The target is a NUDIX domain-containing protein from Myroides pelagicus.

Target sequence: MVCVIHLTVIQQNWLNLHTAGLVVVDSGRLLLAYSNNKKAWYLPGGKIDSLENSREALIREIEEELSLIIAPDELTYLCPITAPAYGEKLNIMMRQDCYTYPLKGQVVQANNEIGAVKYFSYQEYLQEPILVPGVLMVYEQLTDRAML

Starting binder sequence: SRRRRREAEARILRRMIMRLQIMLTMIEQQLRQIQMEKMELAAAYGGGKMSEEEYEEQMEILDFMEEELQDEYMELEEELEELERRRRRRRRQ

Here is the predicted structure of the unmutated complex.
Amino acid sequence: MVCVIHLTVIQQNWLNLHTAGLVVVDSGRLLLAYSNNKKAWYLPGGKIDSLENSREALIREIEEELSLIIAPDELTYLCPITAPAYGEKLNIMMRQDCYTYPLKGQVVQANNEIGAVKYFSYQEYLQEPILVPGVLMVYEQLTDRAML
Amino acid sequence: SRRRRREAEARILRRMIMRLQIMLTMIEQQLRQIQMEKMELAAAYGGGKMSEEEYEEQMEILDFMEEELQDEYMELEEELEELERRRRRRRRQ
Repeated sequence: MVCVIHLTVIQQNWLNLHTAGLVVVDSGRLLLAYSNNKKAWYLPGGKIDSLENSREALIREIEEELSLIIAPDELTYLCPITAPAYGEKLNIMMRQDCYTYPLKGQVVQANNEIGAVKYFSYQEYLQEPILVPGVLMVYEQLTDRAML
Repeated sequence: SRRRRREAEARILRRMIMRLQIMLTMIEQQLRQIQMEKMELAAAYGGGKMSEEEYEEQMEILDFMEEELQDEYMELEEELEELERRRRRRRRQ
């Protein structure tokens, strides 16, 4: 058992937080959204509601966050990500379904709690004062798949 | 081939470095959450919503978790520095 995971299991039971995330890569850079509430850059997306699947949740969240309307067939499933949920209690584990989307020069506009959107290379992202483990795992997945 | 072997070794080293960065970042996140929970305990105690015994018990648990995480962070940070030195040496060759 990984030492970090061992310490986070001290409360004995994990609660799962199911989410969906959008992966847009352009010229070796990953699109991230800045949350004014969480004060960090994270993968665009959000929590899955009880009556929707991850694809449906992602479409809803992206329209809300980025004013972008995505058709279901424009999303391609990429991978699941499991990480301690950022900004949540110590016993909450995020289970995130990640989908790729071919954004082709479209301008996305930050809405609601999203203060900005920006493309980051891995090295540029590492310079941010707060890093999110789930985002780092996405960079790892993209690197392993030669998608960056 | 010699080229293929060098490329495989570089990929393994890069992956090890990325994995350590993920682990360090998870610890940083947990340490920040522990500080927030300590602040919440202090507010509950100062507001008369918690006995001194209950406060001390809960704070002891958080202090223990914090110490364990800080120790692990230091160990992993040293390992990351060693892997970064290995990566720099390979690039010079």

All structures and outcomes described here are model predictions, and none comes from an experiment.

## Candidate 1: I34M

Ile34, on the binder's first helix, rests against Leu90 in a target loop. With I34M, the design is a poorer predicted binder, and the starting design remains the parent sequence. Met34 finds no steady partner, although binder Gln21 gains a hydrogen bond to target Tyr122. Flexible methionine may settle less readily against this loop.

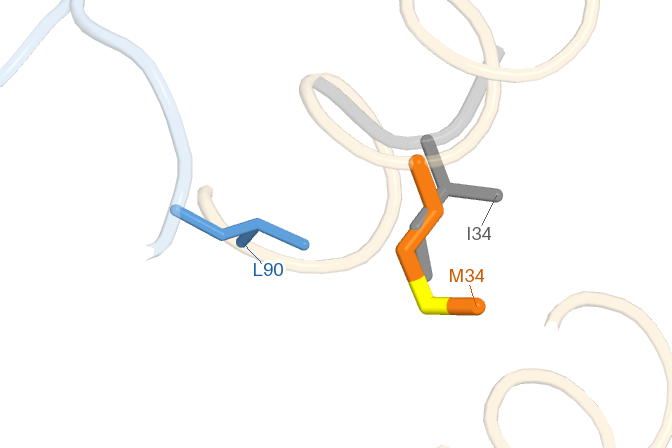
The I34M site near target Leu90, with the old side chain in gray, the new one in orange and the target in blue. Dashes in these pictures mark polar contacts in a single prediction; only those that persist from model to model count as bonds in the text.

## Candidate 2: R15K

R15K replaces a first-helix arginine that forms a salt bridge with Asp144 on a target helix. By the model, this candidate is more likely to bind, and it becomes the parent sequence. Lys15 keeps the bridge and also lies snugly against Asp144, so the shorter cation may suit the spacing better.

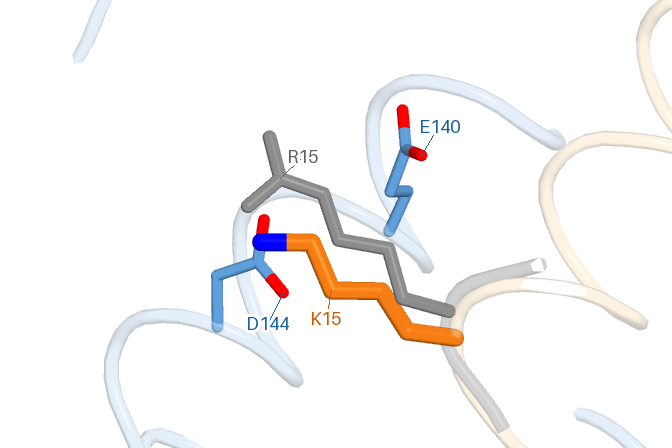
R15K with target Glu140 and Asp144.

## Candidate 3: R19K, I34K and E72R

In the parent sequence, Arg19 forms a salt bridge with target Glu140, Ile34 touches target Leu90, and second-helix Glu72 touches target Cys3. Together, the mutations give a far poorer predicted binder and are discarded. The model cannot place this binder reliably, leaving no new contacts to interpret. Adding charge beside a leucine or reversing a charge could each hurt, but no mutation can be singled out.

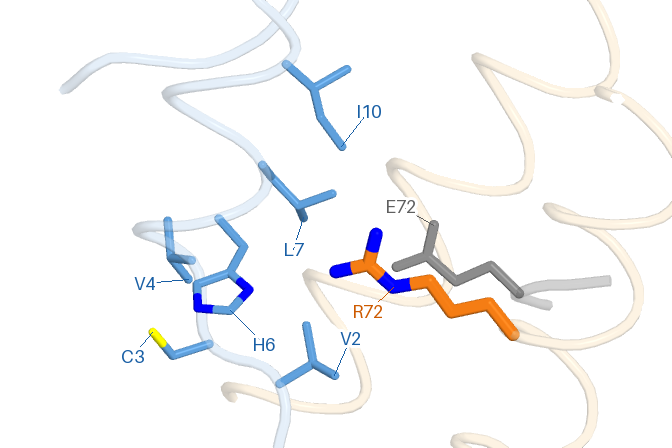
E72R with nearby target residues, including Cys3, Val4 and Leu7.

## Candidate 4: Q21R and R92A

Binder Gln21 lies against target Leu126, while Arg92, at the end of the second helix, has no lasting target contact. The double mutant is a better predicted binder, and both mutations carry forward. Arg21 still meets Leu126 and Ala92 stays out of the interface, so the contacts do not explain the gain.

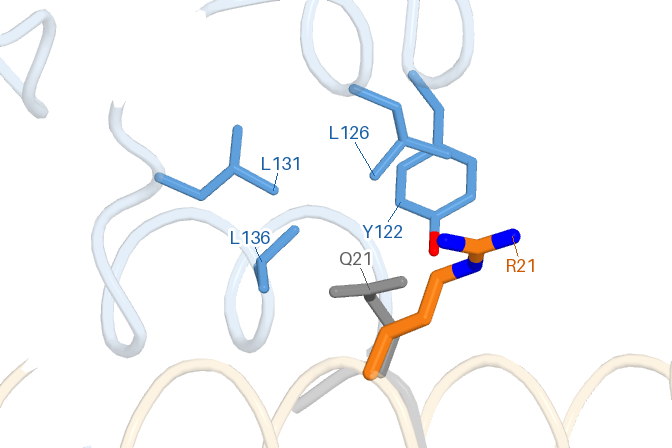
Q21R with target Tyr122, Leu126, Leu131 and Leu136.

## Candidate 5: Q30I and M65Q

First-helix Gln30 touches target Leu90, and second-helix Met65 touches target Val9 and Ile10. Mutating both leaves the design about as likely to bind, by the model, and the parent sequence stays. Ile30 only grazes target Leu7, Pro84 and Leu90, while Gln65 retains Ile10. Among other changes, binder Gln33 trades its packing against target Glu88 and Lys89 for a hydrogen bond to the Glu88 backbone. Gains and losses may cancel.

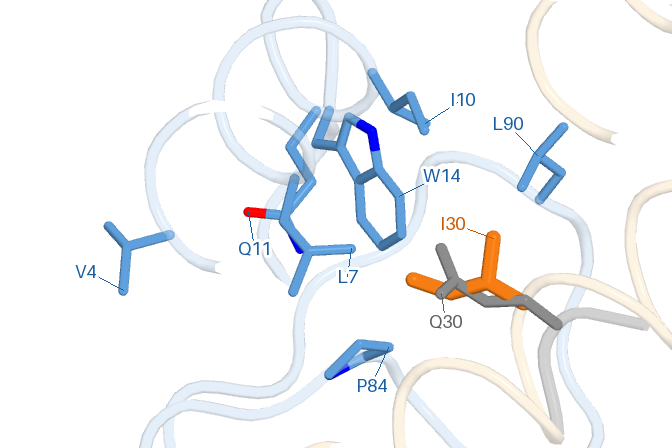
Q30I among target residues including Leu7, Pro84 and Leu90.

## Candidate 6: M26W

Met26, midway along the first helix, nestles among target Val4, Ala83, Pro84, Pro133 and Met137. M26W makes a far poorer predicted binder and is dropped. Trp26 reaches only target Leu7 and Pro84. Binder Gln29 loses its hydrogen bond to the Pro84 backbone, and Gln33 leaves target Glu88 and Lys89. The rigid indole is probably too bulky for a site to which methionine can adapt.

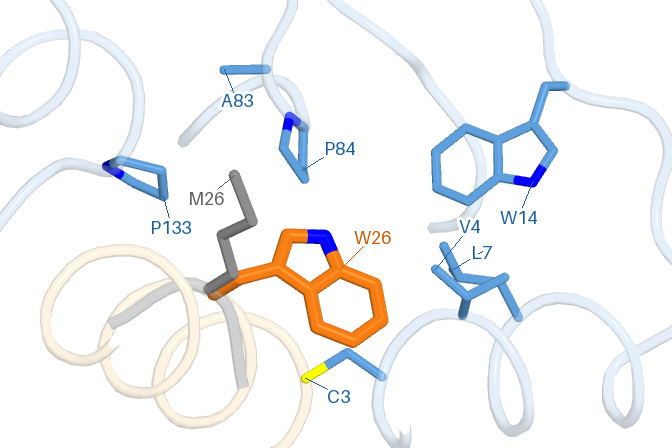
M26W with target residues including Val4, Leu7, Ala83, Pro84 and Pro133.

## Candidate 7: E37D

E37D shortens a first-helix glutamate that touches target Leu90 and hydrogen-bonds to its backbone. The model finds this candidate less likely to bind, so Glu37 stays. Asp37 holds no steady target contact, and binder Met26 and Gln33 lose some packing. Aspartate has the same charge but probably lacks the reach.

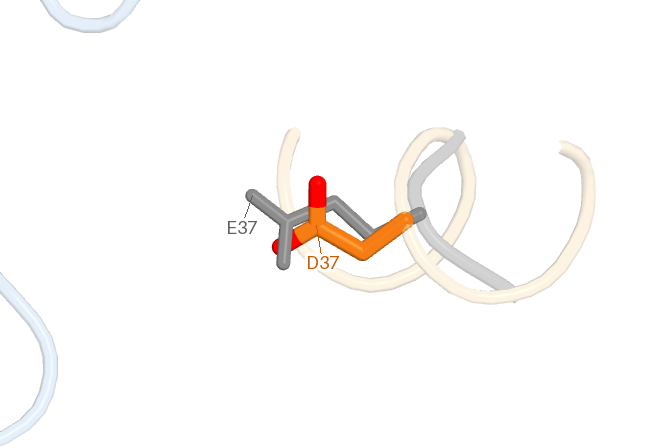
E37D, with the old binder laid onto the new pose and no target residue near enough to draw.

## Candidate 8: L69V

On the second helix, Leu69 just brushes target Val4. L69V yields a poorer predicted binder and is not kept. Val69 falls out of contact and the binder shifts, with Thr25 leaving target Val132 and Gln30 meeting target Tyr86. Even a light contact from the longer leucine may help orient the binder.

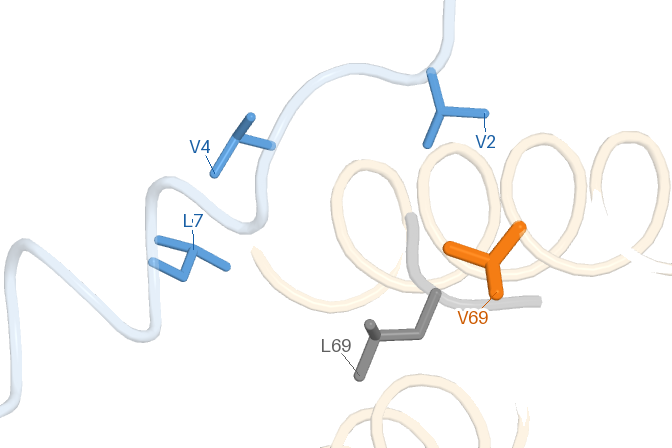
L69V with target Val2, Val4 and Leu7.

## Candidate 9: K15M and Q29P

Binder Lys15 pairs with target Asp144. Gln29, on the same helix, hydrogen-bonds to the backbone of Pro84 and Ala85 in a target strand and touches target Tyr86 and Pro133. By the model, the double mutant is far less likely to bind, and the parent sequence stands.

The binder moves. Met15 lies against target Glu140, Thr143 and Asp144 without a salt bridge, and Pro29 has no steady partner. Proline cannot donate hydrogen bonds and tends to distort helices, making it a plausible cause, though the lost charge may also matter.

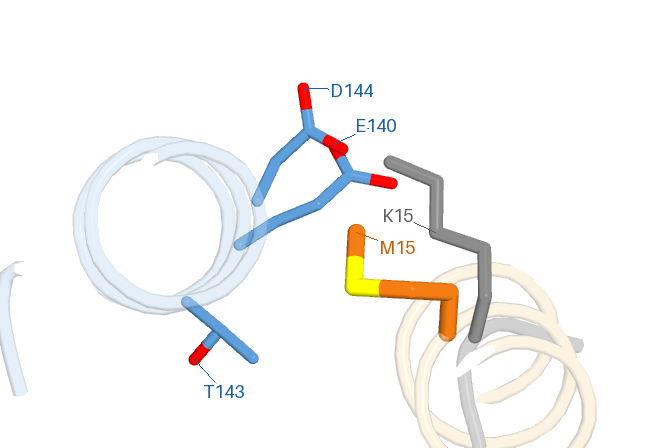
K15M with target Glu140, Thr143 and Asp144.

## Candidate 10: T25A, Q33M and I34V

Along the first helix, Thr25 touches target Leu131, Val132, Pro133 and Leu136, Gln33 touches target Glu88, Lys89 and Leu90, and Ile34 also meets Leu90. The triple mutant is a better predicted binder and becomes the parent sequence.

Ala25 keeps Leu131 and Pro133, Met33 skims Glu88, and Val34 has no steady contact. Binder Glu37 loses its hydrogen bond, and Met26 loses target Ala83 and Met137. However, binder Arg14, Glu68 and Leu69 now settle against target Thr143, Leu7 and Val4, respectively. Small, helix-favoring alanine might let both helices seat better, offsetting the looser hold on the Leu90 loop, but the three effects cannot be separated.

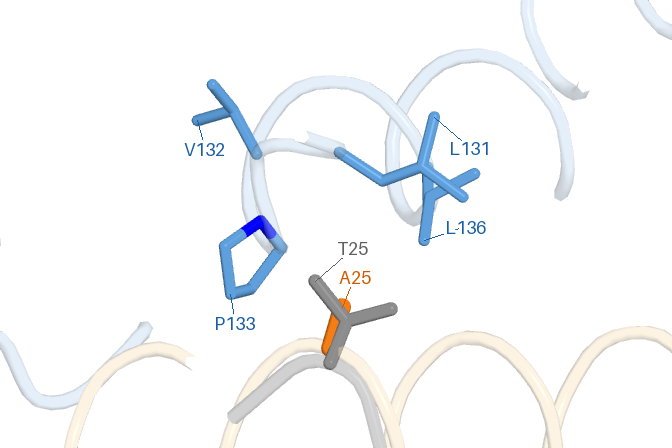
T25A with target Leu131, Val132, Pro133 and Leu136.

## Candidate 11: M26W

In the new parent sequence, Met26 touches target Pro84 and Pro133. Here M26W gives a much poorer predicted binder and is rejected. Trp26 retains only Pro84, the binder shifts, and Glu68 and Leu69 lose target Leu7 and Val4. Bulk on the first helix seems to unseat the second.

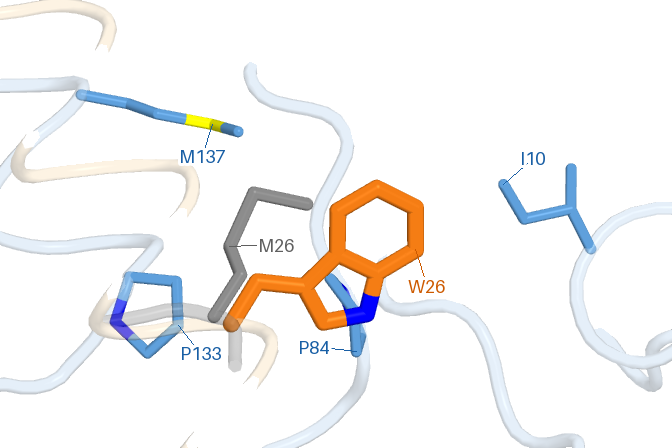
M26W with target Ile10, Pro84, Pro133 and Met137.

## Candidate 12: M26W and E84Q

This candidate replaces Met26, which meets target Pro84 and Pro133, and binder Glu84, a second-helix residue outside the interface. It is far less likely to bind, by the model, and neither mutation is kept. Gln84 remains unengaged, while the binder shifts and loses the same contacts as with M26W alone. Tryptophan is therefore the likely cause.

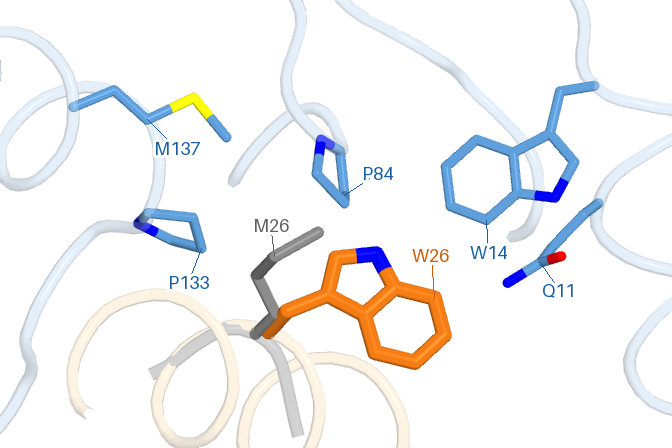
M26W with target Gln11, Trp14, Pro84, Pro133 and Met137.

## Candidate 13: M26W, Y55F and E84Q

Met26 again starts against target Pro84 and Pro133, whereas second-helix Tyr55 and Glu84 have no steady target partners. The result is a far poorer predicted binder, leaving the parent sequence unchanged. Trp26 now touches target Trp14, Pro84 and Met93 but loses Pro133, and binder Leu69 loses target Val4. Phe55 and Gln84 stay out of contact. The indole's new neighbors apparently cannot replace methionine's fit.

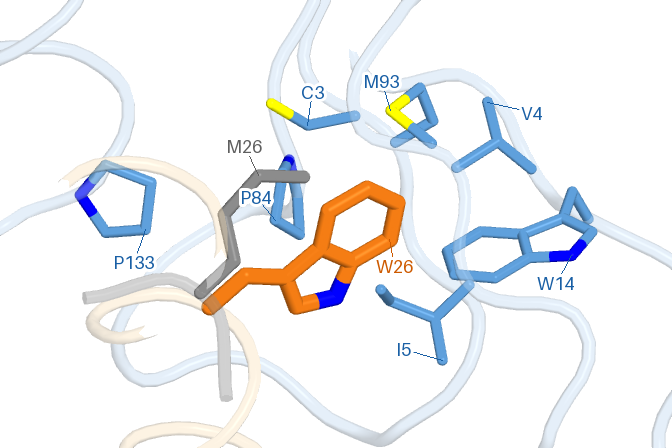
M26W among target residues including Trp14, Pro84, Met93 and Pro133.

## Candidate 14: R21S and M33K

Binder Arg21 rests on target Leu126, and Met33 lightly contacts target Glu88. With both mutated, the model rates binding far less likely, and the candidate is set aside. No dependable binding arrangement emerges, so contacts offer no explanation. Serine may be too short for Leu126, or lysine may be unwelcome near target Lys89.

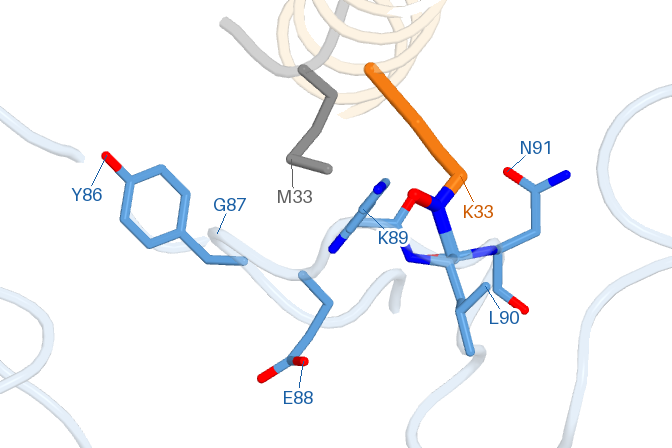
M33K beside target residues Tyr86 through Asn91.

## Candidate 15: M26W and E68Q

Binder Met26 sits against target Pro84 and Pro133, and Glu68 against target Leu7. Mutating them produces a much poorer predicted binder, which is not retained. Trp26 keeps only Pro84 as the binder shifts. Gln68 and Leu69 lose their target contacts, although Met65 gains target Ile10. This resembles M26W alone, so the effect of E68Q remains unclear.

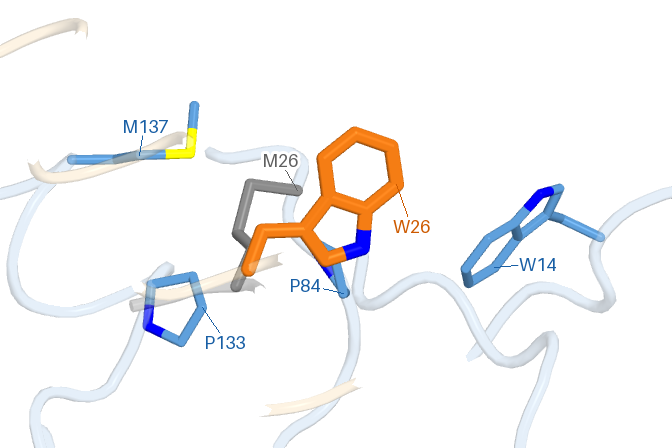
M26W with target Trp14, Pro84, Pro133 and Met137.

## What the target wants from a binder

The best design overall is candidate 10, which carries R15K, Q21R, T25A, Q33M, I34V and R92A. It is a far better predicted binder than the starting design, and its interface is modelled with confidence.

Final sequence: SRRRRREAEARILRKMIMRLRIMLAMIEQQLRMVQMEKMELAAAYGGGKMSEEEYEEQMEILDFMEEELQDEYMELEEELEELERRRRRRRAQ

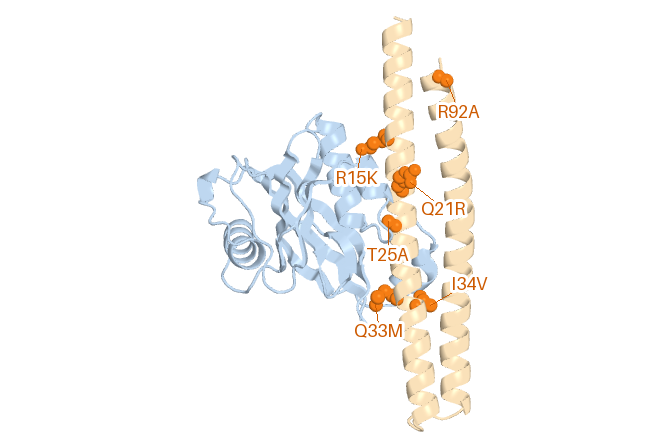
The final complex, with the target in pale blue, the binder in pale orange and side chains that differ from the start as orange spheres.

The predictions favor an interface carried mainly by the first helix. Positive side chains at binder positions 15 and 19 meet the acidic patch of target Glu140 and Asp144, with lysine preferred over arginine at 15. Nearby, Arg14 touches target Thr143 and the long Arg21 reaches target Leu126. Nonpolar Met18 lies against target Tyr122 and Tyr139, and Ile22 against target Leu136 and Met137, though neither is varied here.

Around target Pro84 and Pro133, the favored design has a small Ala25, a flexible Met26 and a Gln29 that hydrogen-bonds to the target backbone. Ala25 is supported only together with Met33 and Val34. On the second helix, Phe64 and Glu68 cover target Leu7, while Leu69 and Glu72 cover target Val4.

The predictions most consistently disfavor tryptophan at binder position 26. They also argue against methionine at 34 and the shortening mutations E37D and L69V, in the backgrounds tested. Proline at 29, serine at 21, lysine at 19, 33 or 34, and arginine at 72 deserve caution, although each appears only alongside other mutations.